# Designing a minibinder against an N-acetyltransferase

Our target is an N-acetyltransferase from Enterobacterales, possibly a single domain of the protein.

Target sequence: MGLNIRPVRSDDLDQLVALCAEHAEYEKMSYSDNGQQQRLQIALFSQPARLFIWVVADDNDDLHGYLSVTIDYSTWSAAQFVYMDCLYLTADLRGQGIGRQLMNTLIDFAEQQQCAEIQWQTPPDNQLGIGFYHHIGAASLTKIRFTLRQGSRLWHV

Starting minibinder, 85 residues: SEDEELKEAFKKALEELKEEDKKVYNRIQQKILNGDEEALEQLVNFIADVFGLVGFYDHIKAKKEGNTLYIYLAGVEMVFELKKQ

Predicted starting complex, target first:
Amino acid sequence: MGLNIRPVRSDDLDQLVALCAEHAEYEKMSYSDNGQQQRLQIALFSQPARLFIWVVADDNDDLHGYLSVTIDYSTWSAAQFVYMDCLYLTADLRGQGIGRQLMNTLIDFAEQQQCAEIQWQTPPDNQLGIGFYHHIGAASLTKIRFTLRQGSRLWHV
Amino acid sequence: SEDEELKEAFKKALEELKEEDKKVYNRIQQKILNGDEEALEQLVNFIADVFGLVGFYDHIKAKKEGNTLYIYLAGVEMVFELKKQ
Repeated sequence: MGLNIRPVRSDDLDQLVALCAEHAEYEKMSYSDNGQQQRLQIALFSQPARLFIWVVADDNDDLHGYLSVTIDYSTWSAAQFVYMDCLYLTADLRGQGIGRQLMNTLIDFAEQQQCAEIQWQTPPDNQLGIGFYHHIGAASLTKIRFTLRQGSRLWHV
Repeated sequence: SEDEELKEAFKKALEELKEEDKKVYNRIQQKILNGDEEALEQLVNFIADVFGLVGFYDHIKAKKEGNTLYIYLAGVEMVFELKKQ
């Protein structure tokens, strides 16, 4: 099976949404199906783009994985950084070096965008990941993420 | 120790693999037992992919001596006995 890592295209979005749902299920999370495809179209293909996605496609353009990132800004550093949002491979691709190729794509993107920093997050119960990242010298900062949704008590509509 | 905590976290993570990933892990182990030298690299890639250790493949190593499998995560050695399935 020939596999190619490439930027996502508009005609990939049906399959991309299906991959996102599969990824969420793999992580024991929920994934909404209420306009995701249309909002992803806008985020990916507007100028400037707000979201960047690469897909793992076979020779039939069937998708087997994806990497999604954003570019964010730190006021204190006065600098942009890359935020890795998602990285997912279907089980049949695991162990074949595709994850390494996606990471190379991420690093190349960070260099192209002149970002010197890539940030990601992991759940606090991911003891293996946290222990591993610390052993290799990655810095961590513990924060609690709060969410205030429109329609809540403090945010009347 | 931090080394023992990492070893326990890895063993726990292996026990909690989803069925589809567990089948892949076991298949790779059988290839290693049968002398497939590419299977060691498959194991390293599998561990990185499944456990989200992205960008850190150079910190995951594996080797086999007889029926003993050695896995190194960030230099921490873990030892497993390979058994025919």

Every structure and outcome we discuss is a computer prediction, and none has been tested at the bench.

## Round 1: Lys18 to Phe

We begin in a loop of the binder, changing Lys18 to Phe. The lysine rests against the target's Tyr26 and hydrogen-bonds to its backbone, but it also lies near a like charge, the target's Lys28.

The mutant underperforms the starting design in silico. The phenylalanine finds no lasting partner, and the binder shifts, trading contacts along its first helix and losing the hydrogen bond from its Asp3 to the target's His135. The lysine's hold on Tyr26 is probably worth more than relief from the repulsion. The starting design remains our best so far, which we call the incumbent.

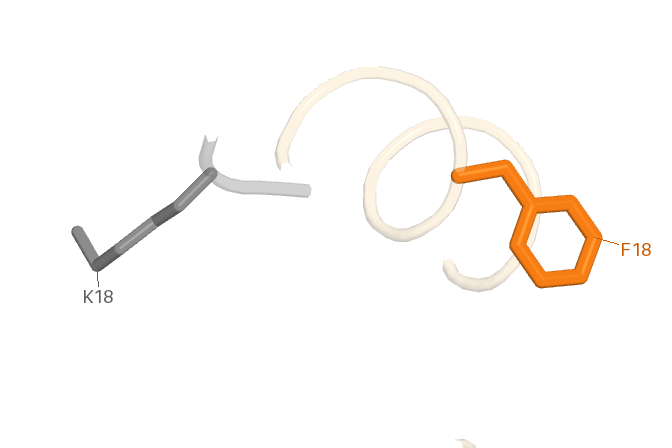
Lys18 to Phe, with the old binder overlaid on the new pose, the old side chain in gray and the new in orange; target residues, blue in these close-ups, are too distant to appear here. Only one of the repeated predictions is pictured each time, with dashes for its possible hydrogen bonds; the text counts only contacts that most of the models share.

## Round 2: Glu2 to Ser

Near the start of the binder's first helix, Glu2 only grazes the target's His135. We change it to Ser.

The prediction is essentially unchanged, and we keep the incumbent. Serine grazes His135 just as glutamate does, while a few packing contacts elsewhere come and go. This position seems too peripheral for the lost charge to matter.

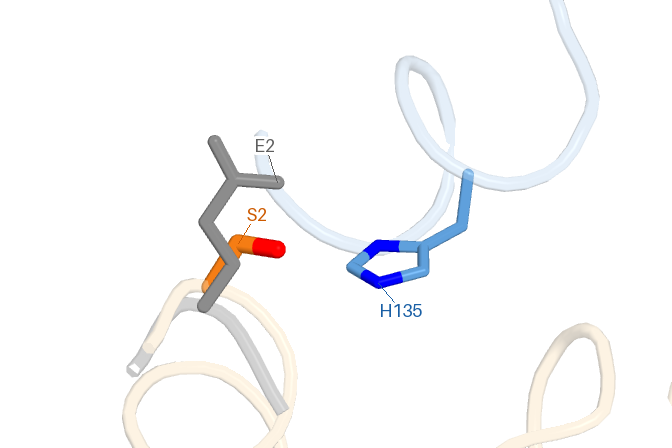
Glu2 to Ser, beside the target's His135.

## Round 3: Glu20 to Lys

Now we reverse a charge in the binder's second helix, taking Glu20 to Lys. The glutamate lies against the target's Ala91.

This variant is a poorer predicted binder, and we set it aside. It has no reliable placement on the target, so we cannot read off new contacts. A plausible cause is the target's nearby Arg94, which would welcome a carboxylate and repel a lysine.

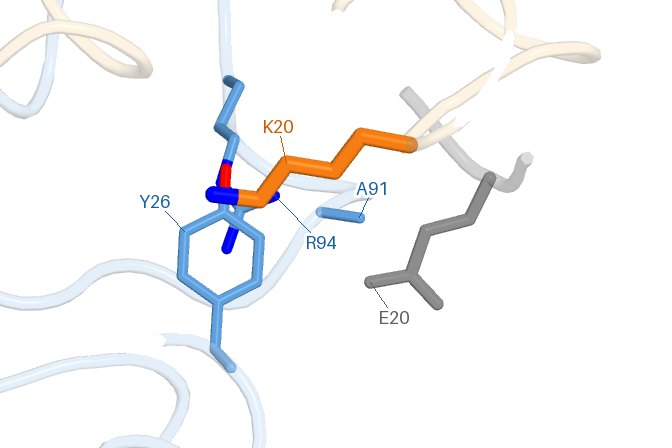
Glu20 to Lys, overlaid on the earlier design's pose, with the target's Tyr26, Ala91 and Arg94.

## Round 4: Leu53 to Met

We move to the loop after the binder's third helix and mutate Leu53 to Met. The leucine sits against the target's Phe132.

Met53 comes out ahead in the prediction, giving us a new incumbent. It keeps the contact with Phe132 and also reaches the target's Leu128. Methionine is hydrophobic like leucine, but longer and unbranched, which likely lets it lie across both residues. Farther away, the binder's Glu20 and Asp21 settle against the target's Tyr26, and Asp21 against its Arg94, so some of the benefit may be indirect.

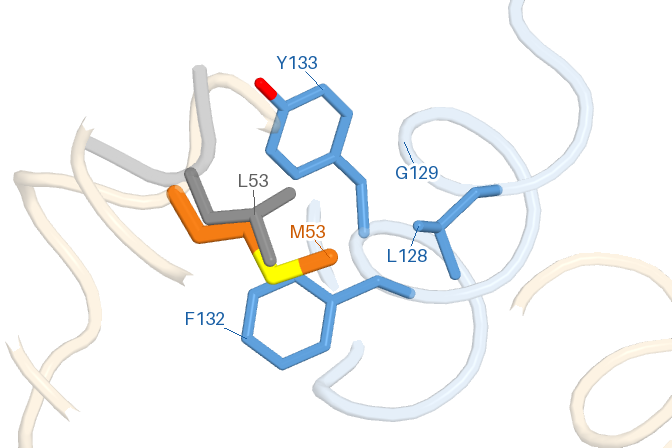
Leu53 to Met, with the target's Leu128, Gly129, Phe132 and Tyr133.

## Round 5: Phe56 to Gln

In the same binder loop, Phe56 nestles among the target's Trp120, Phe132, Tyr133 and Ile136. We replace it with Gln, a polar residue.

The two designs finish about level in silico, so the incumbent stays. Glutamine loses Trp120 but still meets Phe132, Tyr133 and Ile136, and the binder's Leu73 slips off Phe132. Perhaps glutamine's methylene groups cover enough of this surface to stand in for the ring. A well-connected residue, then, is not necessarily irreplaceable.

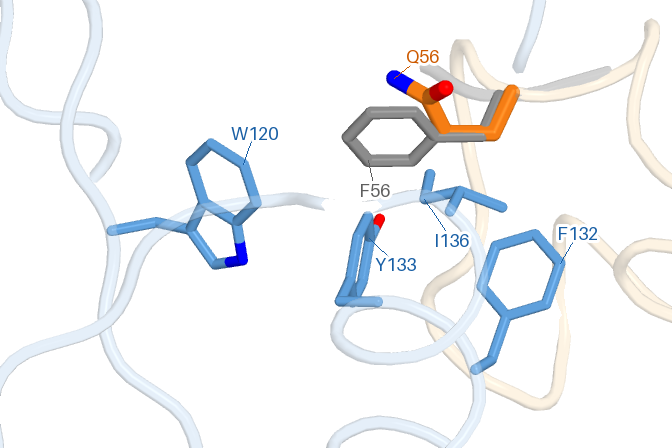
Phe56 to Gln, with the target's Trp120, Phe132, Tyr133 and Ile136.

## Round 6: Glu20 to Arg

Here the mutation is Glu20 to Arg, in the binder's second helix. In the current incumbent, this glutamate touches the target's Tyr26 and Ala91 and forms a salt bridge with its Arg94.

The predicted effect is strongly negative, and Glu20 is retained. As with lysine, the complex cannot be modelled with confidence. Both mutations put a positive charge where an acid can pair with Arg94, so repulsion in place of attraction is the natural inference.

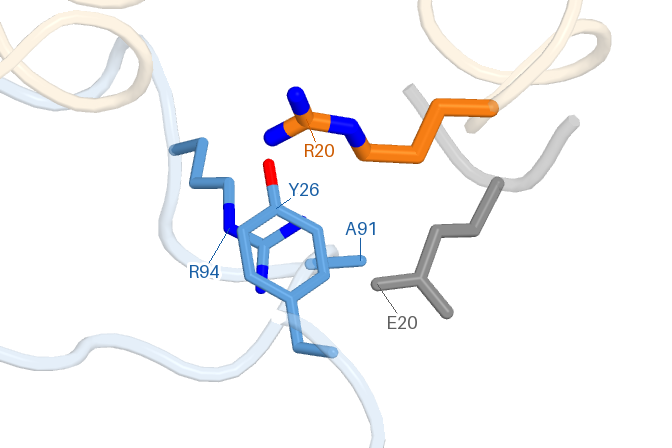
Glu20 to Arg, overlaid on the earlier design's pose, with the target's Tyr26, Ala91 and Arg94.

## Round 7: Val79 to Thr

Next is Val79 to Thr, in the binder's third strand. The valine has no persistent contact with the target.

Predicted binding hardly moves, and the mutation is not carried forward. Threonine stays clear of the target too. Both residues branch at the beta carbon and suit a strand, which probably explains why the swap passes unnoticed.

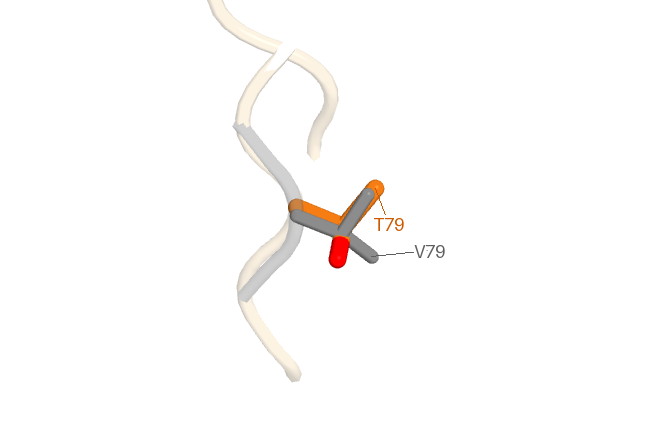
Val79 to Thr, with no target residue near enough to draw.

## Round 8: Tyr57 to Asn

Back in the loop after the binder's third helix, we change Tyr57 to Asn. The tyrosine leans on the target's Arg100 and hydrogen-bonds to its backbone.

The prediction shows no real difference, and the incumbent holds. Asparagine still touches Arg100 but lacks the hydrogen bond, and the binder's Leu73 again leaves the target's Phe132. Meanwhile the binder's Asp58 picks up a salt bridge with Arg100, which may offset those losses.

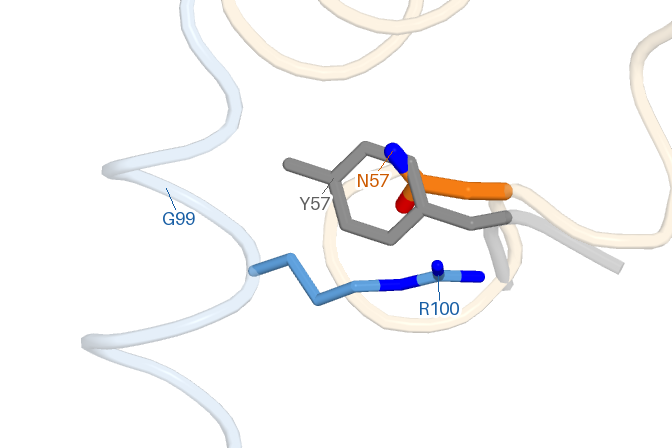
Tyr57 to Asn, with the target's Gly99 and Arg100.

## Round 9: Gly55 to Met

Gly55, in that same binder loop, has no side chain and only brushes the target's Met103. We mutate it to Met.

The variant outperforms the incumbent in silico and takes its place. The new side chain packs against the target's Met103 and Trp120, apparently filling hydrophobic space that glycine leaves empty. The binder's Glu41 also gains a salt bridge with the target's Arg100, while its Tyr57 gives up the hydrogen bond that already looked dispensable in round 8.

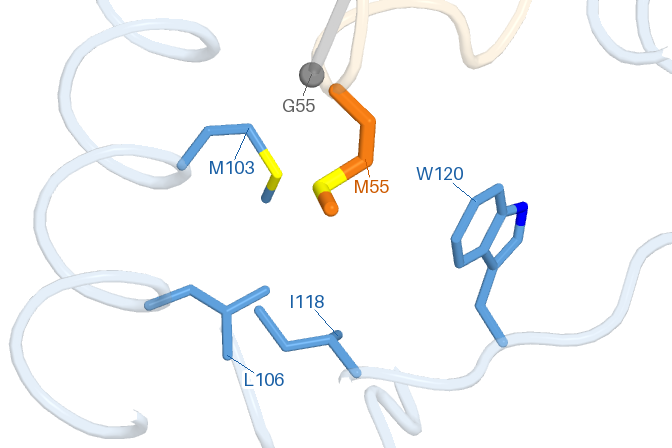
Gly55 to Met, with the target's Met103, Leu106, Ile118 and Trp120.

## Round 10: Ala13 to Ser and Phe51 to Met

This round combines Ala13 to Ser, in the binder's first helix, with Phe51 to Met, in its third. Both face the target's Leu128: the alanine just skims it, and the phenylalanine packs against it.

Together they come out far behind in the prediction, and neither is kept. Yet each new residue meets Leu128 much as the old one does. Elsewhere, the binder gains contacts with the target's Arg100 and Leu87, while its Glu20 and Asp21 stop packing against the target's Tyr26. The local contacts do not explain so large a drop, and we cannot assign it to either mutation alone.

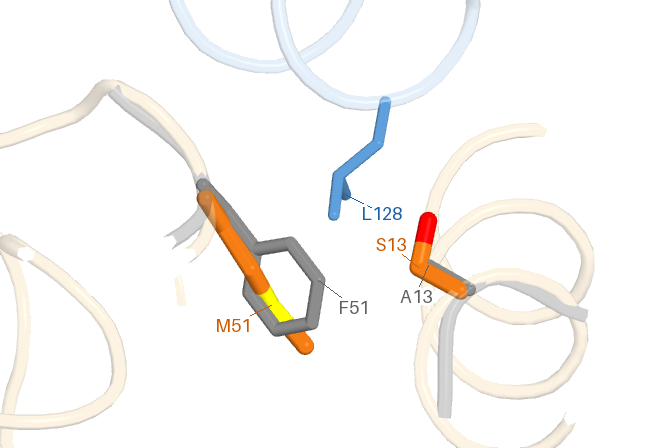
Phe51 to Met and Ala13 to Ser, with the target's Leu128.

## Round 11: Lys18 to Ile

We now take the binder's loop residue Lys18 to Ile. The lysine still lies against the target's Tyr26 and hydrogen-bonds to its backbone.

This design is predicted to bind much worse and is discarded. No dependable pose emerges. Neither isoleucine nor phenylalanine can donate a side-chain hydrogen bond, so the two results suggest that this spot needs lysine's reach and polar tip.

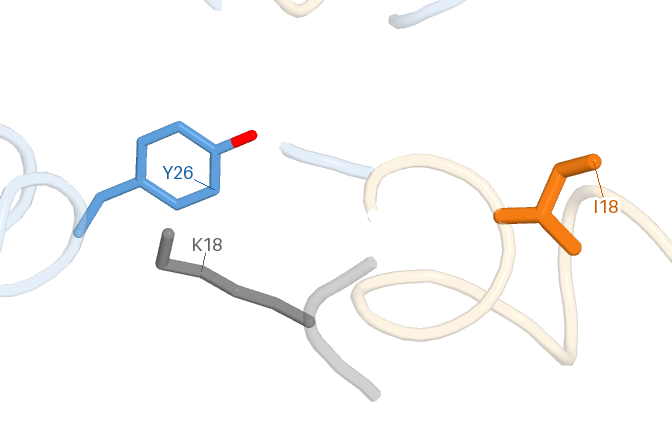
Lys18 to Ile, overlaid on the earlier design's pose, with the target's Tyr26.

## Round 12: Phe46 to Asn

In the binder's third helix, Phe46 rests on the target's Arg94. We swap it for the smaller, polar Asn.

The mutant underperforms by a wide margin in silico, so Phe46 stays. Asparagine makes no stable contact with the target, and the binder moves. Its Lys18 and Glu20 come away from the target's Tyr26, while its Asp49 now engages Tyr26 and Arg94. The ring's contact with Arg94 lapses in round 2 at no apparent cost, so Phe46 may matter chiefly by bracing the binder's own helices.

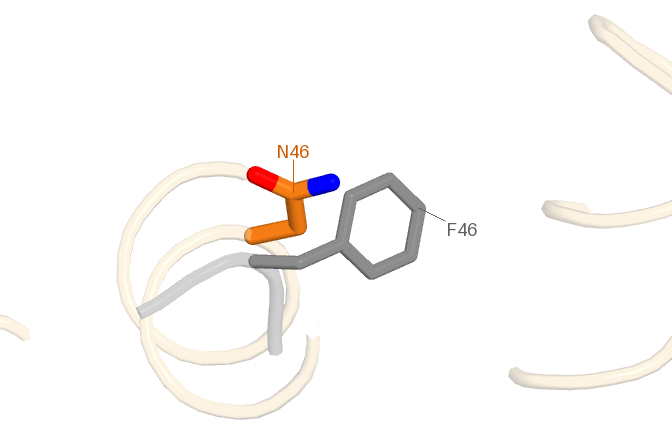
Phe46 to Asn, with the old binder overlaid on the new pose and no target residue within drawing range.

## Round 13: Val24 to Arg

Val24, in the binder's second helix, sits at the fringe of the target's Ala91 and Arg94. We change it to Arg.

The result is a far poorer predicted binder, which we drop. Its position on the target is too uncertain to describe. As at position 20, we have brought a positive charge toward Arg94, and arginine's bulk may add crowding to the repulsion. Light contact evidently does not mean that a position accepts anything.

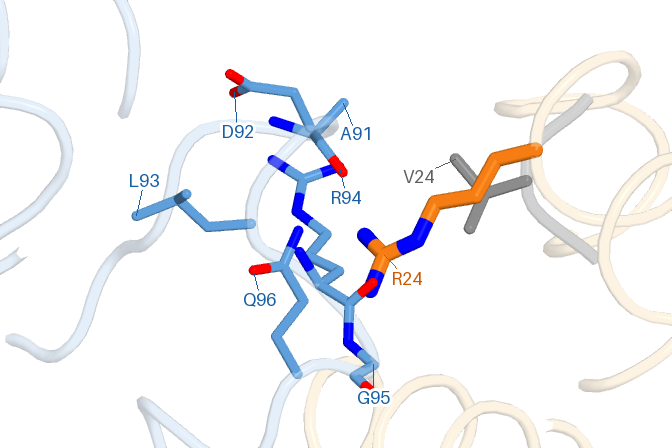
Val24 to Arg, overlaid on the earlier design's pose, with the target's Ala91, Asp92, Leu93, Arg94, Gly95 and Gln96.

## Round 14: Glu41 to Tyr and Met55 to Leu

We pair Glu41 to Tyr, in the binder's third helix, with Met55 to Leu, in the following loop. The glutamate forms a salt bridge with the target's Arg100, and the methionine lies against its Met103 and Trp120.

The pair falls far behind in the prediction, leaving the incumbent in place. There is no trustworthy pose to inspect. Tyrosine cannot form the salt bridge, and branched leucine may fit poorly where methionine threads in. Either change, or both, could be responsible.

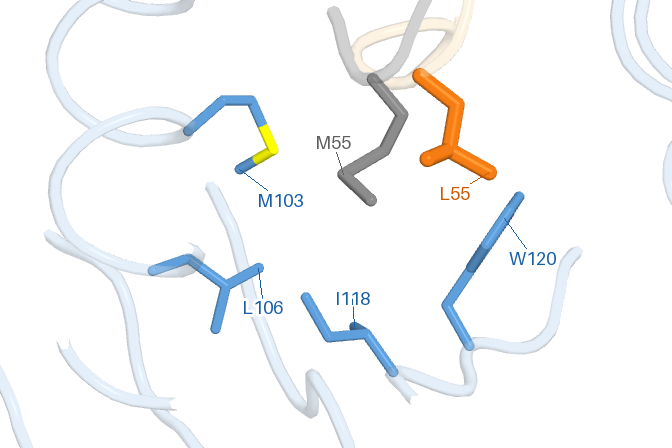
Met55 to Leu, overlaid on the earlier design's pose, with the target's Met103, Leu106, Ile118 and Trp120.

## Round 15: Glu2 to Asp and Gly52 to Phe

Here we combine Glu2 to Asp, in the binder's first helix, with Gly52 to Phe, just after its third. The glutamate grazes the target's His135, and the glycine's backbone hydrogen-bonds to the target's Tyr133.

The predicted effect is positive, and both mutations enter the incumbent. Asp2 remains marginal to His135. Phe52 preserves the backbone hydrogen bond and sets its ring against the target's Met84, Leu87 and Trp120, while the binder's Met55 now reaches Tyr133 as well. Filling this hydrophobic space is the likelier explanation, though neither mutation is tested alone.

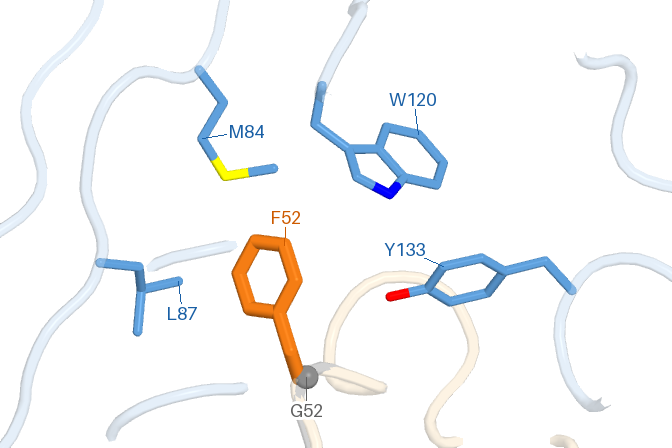
Gly52 to Phe, with the target's Met84, Leu87, Trp120 and Tyr133.

## What this target wants from a binder

The best design carries Glu2 to Asp, Gly52 to Phe, Leu53 to Met and Gly55 to Met. It is predicted to bind far better than the starting design, with a confidently modelled interface.

Final sequence: SDDEELKEAFKKALEELKEEDKKVYNRIQQKILNGDEEALEQLVNFIADVFFMVMFYDHIKAKKEGNTLYIYLAGVEMVFELKKQ

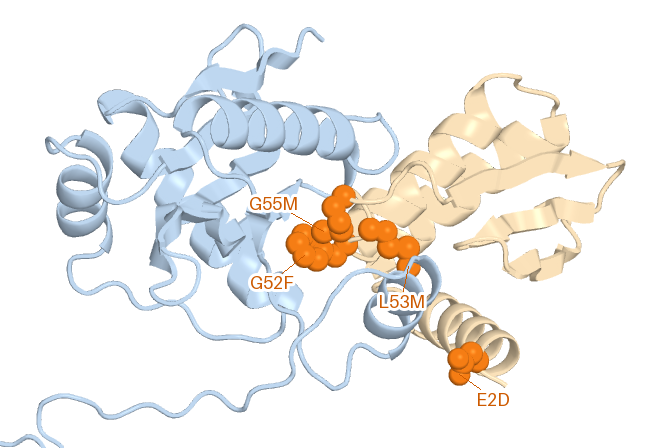
The final complex, with the target in pale blue, the binder in pale orange and the side chains that differ from the start as orange spheres.

Above all, the predictions favor a binder loop that fills the target's hydrophobic surface. That means long, flexible methionines at binder position 53, across the target's Leu128 and Phe132, and at position 55, against its Met103 and Trp120. They probably also favor an aromatic ring at 52, toward the target's Met84, Leu87 and Trp120, with the backbone still bonded to its Tyr133. Binder positions 56 and 57 tolerate the polar amides tried, and positions 2 and 79 appear to contribute little.

Around the target's Tyr26 and Arg94, the predictions favor keeping what is there: the binder's hydrogen-bonding Lys18, its acidic Glu20 beside Asp21, and its aromatic Phe46. They argue against hydrophobic replacements at 18, a small polar residue at 46, and positive charge at 20 or 24. The paired changes at 13 and 51, and at 41 and 55, are also disfavored, though the individual mutations remain unresolved. The modelled advantage lies in adding hydrophobic side chains where the loop leaves room, while preserving the hydrogen bonds and charge pairing at Tyr26 and Arg94.